# Reading a minibinder's interface with cytochrome c

The target is cytochrome c from Gammaproteobacteria: MKTVMNSLMGLACVAMMSSPVWAGGDADAGKAKSQACASCHGADGNSPSPQFPNLAGQQRSYLLHALKAYKSGDRKNPLMAGMVAALTEEDMENLAAYFSAQSGLRDTASD

The starting minibinder is: MSEVEKRILKRAKEVFEEEVKKGKIATNKDVERVLKDLGLSEKYWMMADNALDRLEHEYYRKNR

Predicted starting complex, target first:
């Protein structure tokens, strides 16, 4: 009577295959909507004017919060209110995803 | 930059540092505070909000 016991170490170490963690919003759709933002903030979120903030690389949740605040009137600014008046919540999420994913090239102060 | 804008920027920075140390985001009341403290009318509202907005954006970008 010979019992062959082959204990295989069944490794279910699905190792750290991290799924990409997507923040909310669709960056490609955000890019399509970003054209109205470009005159003040730059097409990629690197503002051509020091008077307007850079959006490139900003925290996505902060961008979304700020857009919502200007749209709701919790924060009044006639310029930003006009820019966000027609945006839906989906548009704002998409814009936040787009700009947060951009590189802040001018912020590197490539001196 | 005009003298009025310089005054607004200076006061906005003081208000911003006070509120940001508390972990808060600037509100309409902070904009009112900047203008009231300088004795400026509401026609300067957008200039004051822009100043606070820029400081706030820079802070949260740098501290991430």
């Amino acid at each position: 009577m010979k019992t062959v016991m082959n204990s295989l170490m069944g490794l279910a170490c699905v190792a750290m295959m991290s799924s990409p963690v997507w923040a909310g919003g669709d960056a490609d759709a955000g890019k399509a909507k970003s054209q109205a933002c470009a005159s003040c903030h730059g097409a990629d979120g690197n503002s051509p004017s020091p008077q307007f903030p850079n959006l490139a690389g900003q925290q996505r949740s902060y961008l979304l919060h700020a857009l919502k605040a200007y749209k709701s009137g919790d924060r009044k600014n006639p310029l930003m209110a006009g820019m966000v008046a027609a945006l839906t919540e989906e548009d704002m999420e998409n814009l936040a995803a787009y700009f947060s994913a951009q590189s802040g090239l001018r912020d590197t102060a490539s001196d | 930059m005009s003298e009025v804008e310089k005054r607004i920027l200076k006061r906005a920075k003081e208000v911003f540092e006070e509120e940001v140390k508390k972990g808060k985001i600037a509100t309409n009341k902070d904009v009112e505070r900047v203008l009231k403290d300088l004795g400026l009318s509401e026609k300067y509202w957008m200039m004051a909000d822009n100043a606070l907005d820029r400081l706030e954006h820079e802070y949260y970008r740098k501290n991430r």

All structures and binding effects here come from computational predictions of the complex, not from measurements.

## Helix 3 and its neighbouring loop

What happens when the binder takes E to D at position 56 and H to D at position 57? E56 lies against target Y62, hydrogen-bonds to it and forms a salt bridge with target R75. H57 contacts target P53 and Y62, while its backbone bonds to Q58. Predicted affinity decreases, and the starting design remains the incumbent, the best so far. No reliable pose emerges, so any explanation is tentative: D56 may be too short, or D57 a poor substitute for a ring.

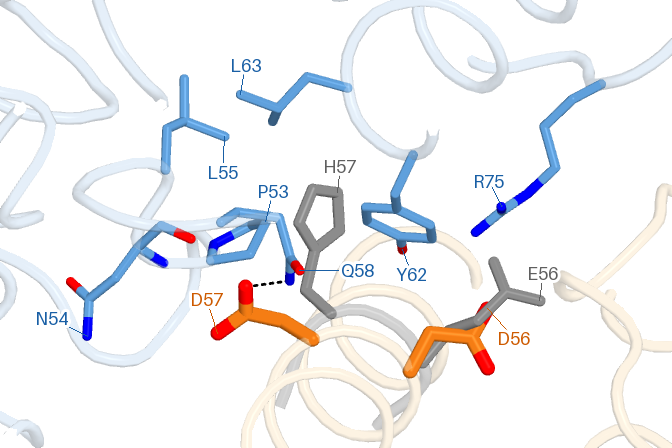
E to D at position 56 and H to D at position 57 near target P53, Q58, Y62 and R75, with old side chains gray, new ones orange and target residues blue. These views use one predicted model apiece and draw its polar contacts as dashes; the text goes by what most predictions agree on, which may be fewer bonds.

How does D to Q at position 49 fare? This helix 3 acid hydrogen-bonds to target Y70 and N77 and pairs with R75. The mutation is predicted to be deleterious and is dropped. The complex cannot be modelled with confidence, but since an amide cannot form a salt bridge, the missing charge is a likely cause.

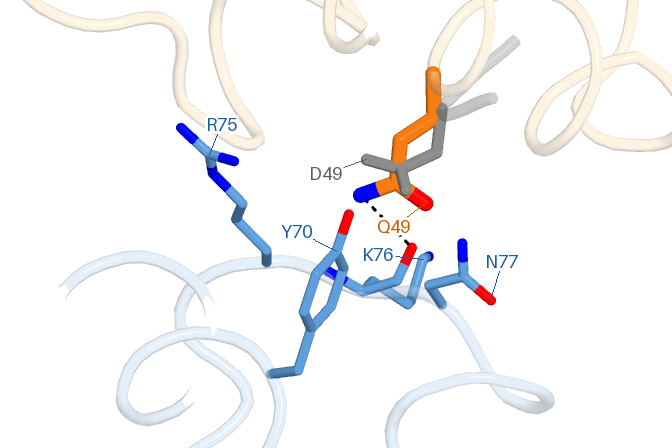
D to Q at position 49, beside target Y70, R75 and N77.

What about D to E at position 49, with R to F at position 61? D49 has the contacts just described, while binder R61 bonds to target A56 and Q58 and forms a salt bridge with D107. This design outperforms the incumbent in silico and replaces it. E49 keeps the acid's bonds and also rests against N77. F61 gives up the A56 bond and the salt bridge but lies against G57, Q58 and D107. Added packing may explain the gain, though neither mutation can be credited alone.

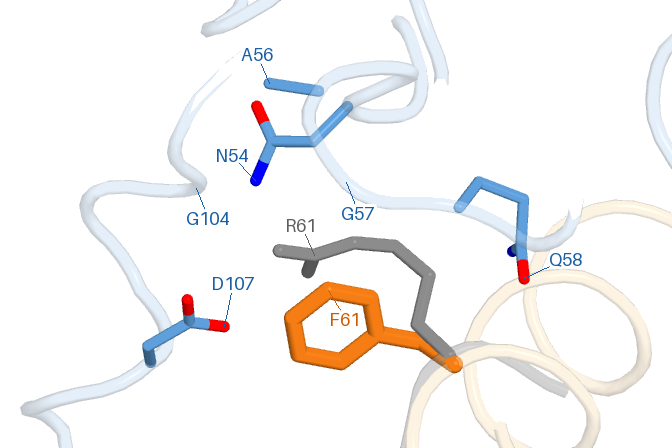
R to F at position 61, near target A56, G57, Q58 and D107.

How do I to F at position 25 and N to M at position 50 affect the new incumbent? The binder's loop residue I25 sits against target Y62 and H65. N50, its bond to target N77 lost in the previous design, only grazes that residue. Predicted affinity increases, and both mutations are kept. F25 meets the same two rings, M50 reaches target Q51 and F52, and binder M46 now contacts L79. Broader nonpolar contact plausibly outweighs the hydrogen bonds lost at binder A26 and H57.

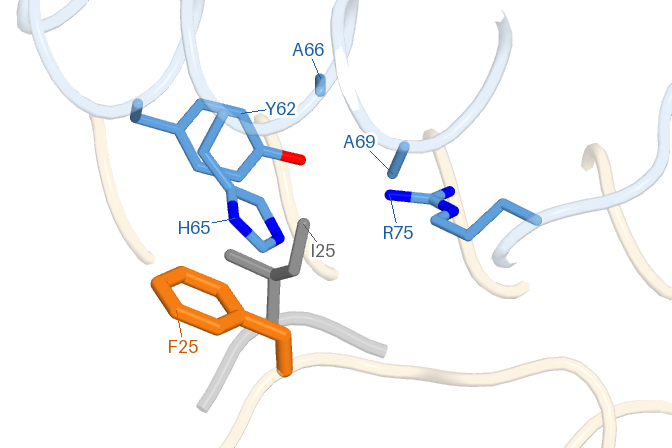
I to F at position 25, beside target Y62 and H65.

## Around target R75 and Y62

What follows from D to Y at position 53 and E to Q at position 56? Both binder acids pair with target R75, and they hydrogen-bond to Y70 and Y62 respectively. The design underperforms badly in silico and is discarded. It has no dependable pose; removing both charges beside R75 is a likely cause, and the bulk of Y53 may contribute.

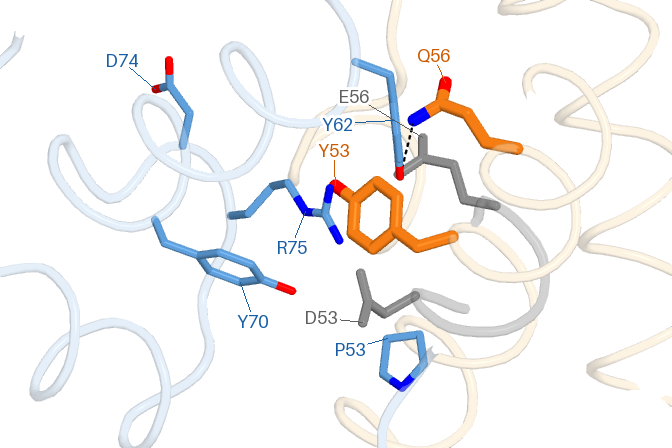
D to Y at position 53 and E to Q at position 56, near target Y62, Y70 and R75.

What does A to L at position 26 do? This binder loop residue only brushes target R75. The mutation is predicted to be beneficial and joins the incumbent. L26 touches R75 just as lightly, so the contacts do not explain the gain.

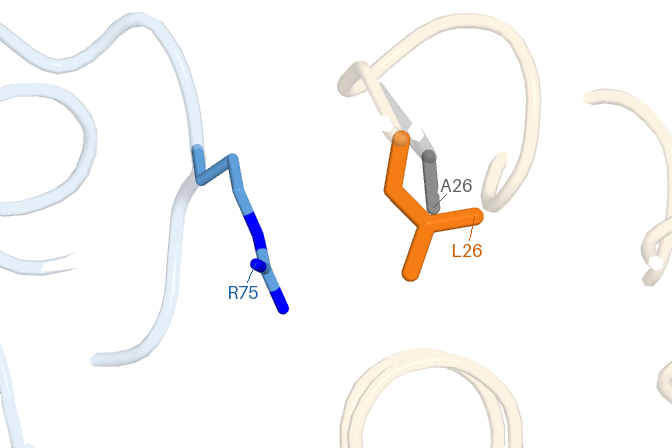
A to L at position 26, near target R75.

How about F to W at position 25 and E to L at position 56? F25 contacts target Y62 and H65, while E56 links Y62 and R75. Predicted affinity decreases sharply, so neither is kept. W25 retains both neighbours, but L56 merely rests on Y62. The lost hydrogen bond and salt bridge make position 56 the likelier culprit.

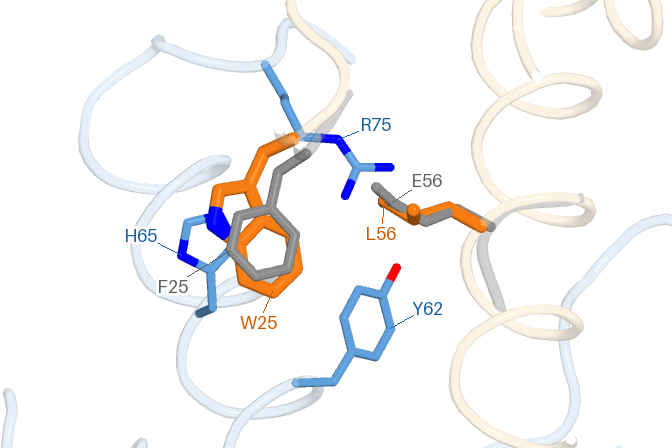
F to W at position 25 and E to L at position 56, near target Y62, H65 and R75.

## Along the binder's helices and loops

What comes of Y to F at position 60 and F to K at position 61? Y60 lies on target Y62 and F61 on G57 and Q58, with backbone bonds to Q59 and Q58 respectively. The pair is predicted to be deleterious, and the incumbent stands. F60 keeps the old contacts, and K61 recovers the A56 bond and D107 salt bridge that R61 made. Those polar contacts may be worth less than a ring against G57, although the missing hydroxyl at position 60 could also matter.

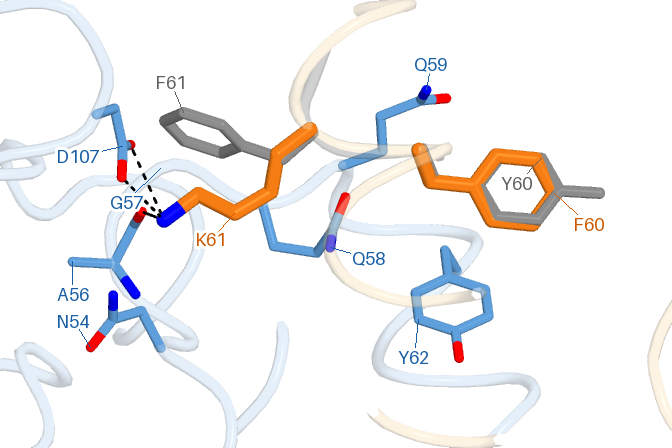
Y to F at position 60 and F to K at position 61, near target G57, Q58, Y62 and D107.

What is the effect of M to S at position 46 and R to N at position 54? On helix 3, M46 covers target N77 and L79, and R54 leans on Q51. Predicted affinity decreases steeply, and the design is set aside. S46 only skims P78, and N54 scarcely meets P50, Q51 and P53. The shorter side chains probably lack the reach to pack against these target loops.

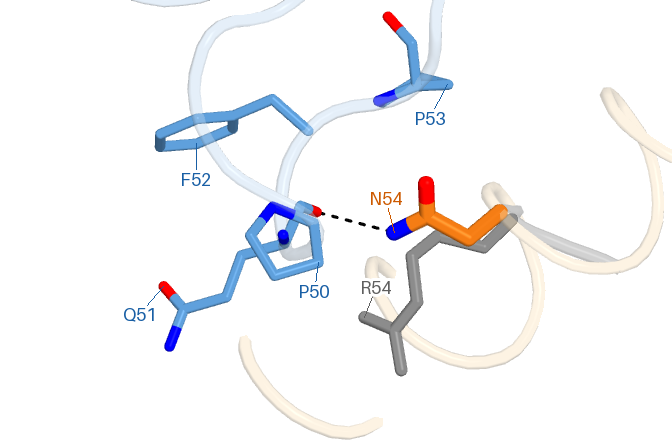
R to N at position 54, near target P50, Q51 and P53.

What if the binder takes L to W at position 26 and N to M at position 28? L26 grazes target R75, while N28, on helix 2, hydrogen-bonds to the backbone of target G73, D74 and K76. The mutations are predicted to be strongly deleterious and are dropped. W26 gains contact with R75, but M28 only lies against D74. Binder W45 loses its bond to K76, and E49 shifts from Y70 toward the target backbone. Methionine cannot reproduce the amide's bonds, which probably unsettles this region.

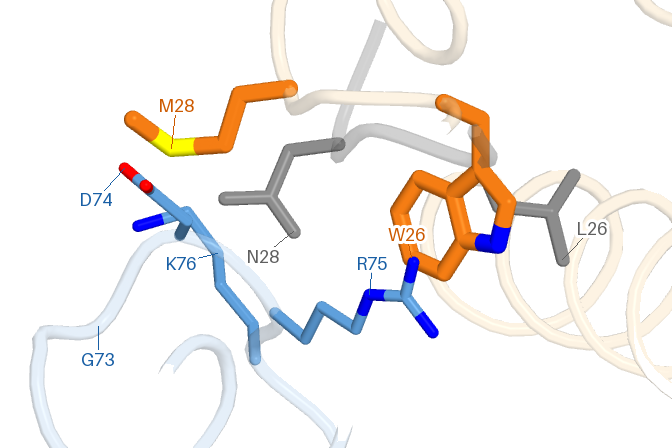
L to W at position 26 and N to M at position 28, beside target G73, D74, R75 and K76.

Does E to A at position 19 matter? This helix 1 residue makes no steady contact with the target. The mutation is predicted to be neutral and is not adopted. A19 makes none either, consistent with a position outside the interface.

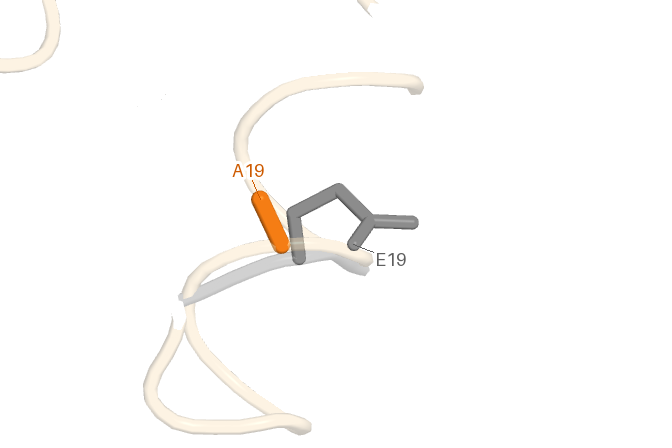
E to A at position 19, with no target residue close enough to show.

## The face toward target Q58 and Y62

How do E to M at position 56 and H to E at position 57 perform? E56 bonds to target Y62 and R75, and H57 sits against P53 and Y62. The design underperforms by a wide margin in silico, leaving the incumbent in place. M56 keeps only its packing on Y62. E57 gains a hydrogen bond to Q58 and a salt bridge with target R106 but leaves P53. The new bonds apparently cannot repay these losses, and binder M50 and R54 also slip off F52 and Q51.

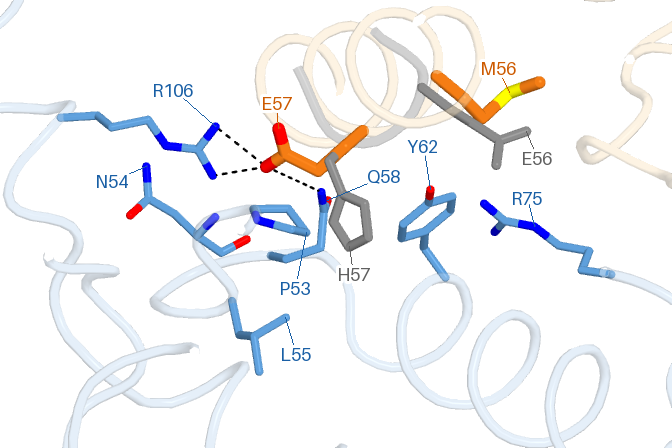
E to M at position 56 and H to E at position 57, near target P53, Q58, Y62, R75 and R106.

What about F to Y at position 25 and H to N at position 57? Both binder rings contact target Y62, with F25 also on H65 and H57 on P53. Predicted affinity decreases, and neither mutation is carried forward. Y25 keeps its neighbours, whereas N57 trades packing for hydrogen bonds to target N54 and Q58. As with D and E at position 57, losing the ring may be costly, though none was tried alone.

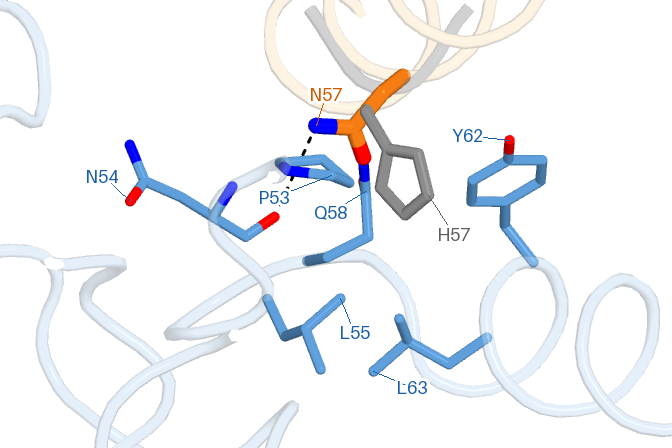
H to N at position 57, near target P53, N54, Q58 and Y62.

What results from D to E at position 53 and Y to R at position 60? D53 bonds to target Y70 and R75, and Y60 contacts Q59 and Y62. The pair is predicted to be highly deleterious and is discarded. R60 keeps its partners, but E53 loses both bonds despite carrying the same charge. The extra carbon probably misplaces the carboxylate.

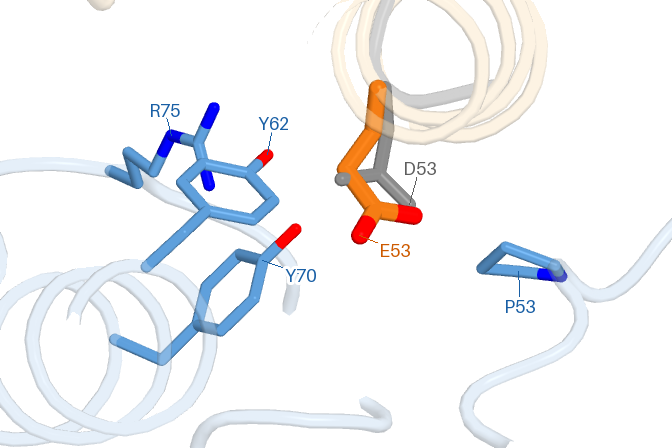
D to E at position 53, near target P53, Y62, Y70 and R75.

How does Y to W at position 59 fare? Binder Y59 sits on helix 3 without a lasting target contact. Predicted affinity is essentially unchanged, so Y59 stays. The larger ring finds no steady partner either, which likely explains the result.

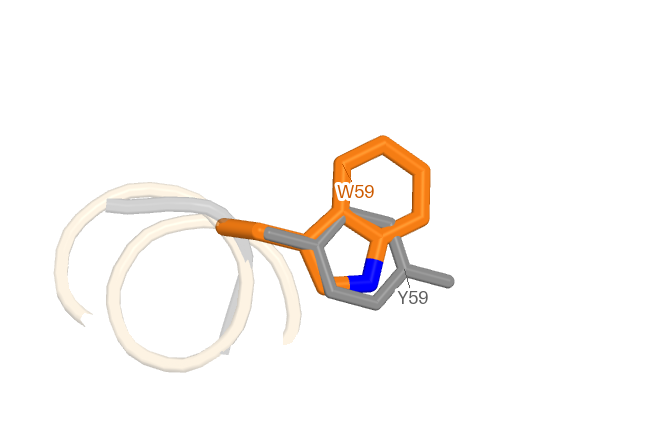
Y to W at position 59, with no target residue near enough to draw.

## The rim of the interface

What do L to S at position 26 and R to T at position 64 do? L26 lightly touches target R75, and the binder's terminal R64 rests on Q59. The design underperforms markedly in silico and is dropped. S26 and T64 keep those contacts, but binder E49 loses its salt bridge with R75. That indirect change may be responsible, though it cannot be assigned to either mutation.

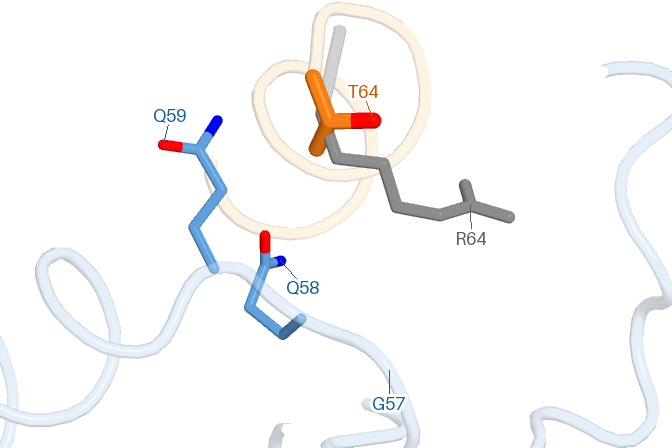
R to T at position 64, near target G57, Q58 and Q59.

And L to A at position 26, with R to V at position 54? L26 brushes target R75, and R54 contacts Q51. Predicted affinity decreases greatly, and the incumbent holds. A26 still grazes R75, while V54 touches both Q51 and P53, so the contacts offer little explanation. Undoing the earlier gain at position 26 probably contributes, and valine is generally a poor helix former.

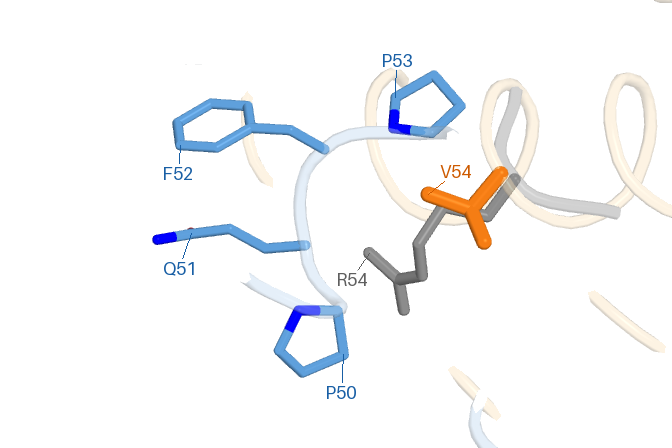
R to V at position 54, near target P50, Q51 and P53.

What is the effect of Y to W at position 60? Y60 lies on target Y62, with its backbone bonded to Q59. The mutation is predicted to be deleterious and is not kept. W60 makes the same contacts, leaving the cause unclear. F and R also kept them in designs that lost ground, so tyrosine may simply fit best.

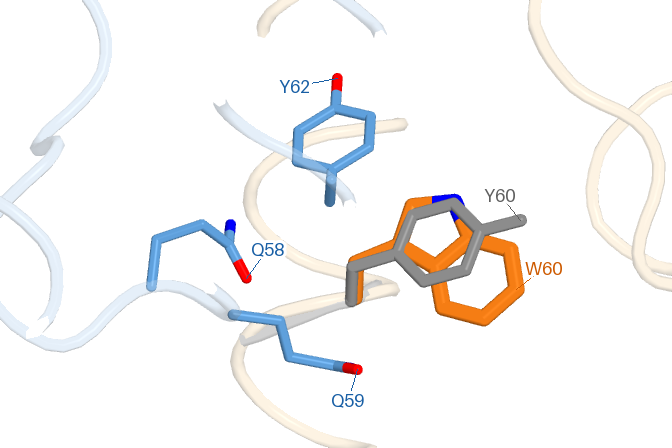
Y to W at position 60, near target Q58, Q59 and Y62.

## What this target favors

The best design carries F25, L26, E49, M50 and F61. It has a confidently predicted interface and far outperforms the start in silico.

Its sequence is: MSEVEKRILKRAKEVFEEEVKKGKFLTNKDVERVLKDLGLSEKYWMMAEMALDRLEHEYYFKNR

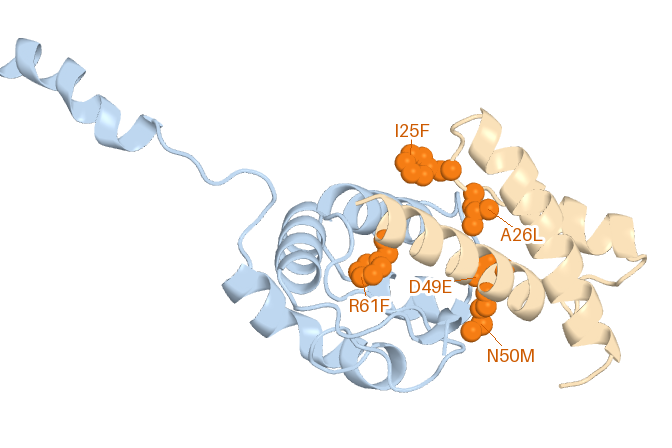
The final complex, with the target pale blue, the binder pale orange and the side chains that differ from the start shown as orange spheres.

The predictions favor binder acids around target R75: E49, D53 and E56, which also hydrogen-bond to target Y70 or Y62. Length appears to matter alongside charge. They also favor a small amide at binder position 28, where N28 bonds to the target's loop backbone, with W45 bonding to target K76 nearby.

Around this polar centre, the favored binder side chains supply packing: F25, H57 and Y60 against target Y62, F61 against G57 and Q58, and the long M46, M50 and R54 against the target's loops. L26 is preferred to alanine for reasons the contacts do not reveal, while binder positions 19 and 59 tolerate the changes tried.

The predictions argue against neutralizing the acids, replacing N28 with a nonpolar residue, shortening positions 46 and 54, trading rings for extra polar contacts, or enlarging Y60 to tryptophan. Most of these lessons rest on paired mutations, so each residue's share remains uncertain.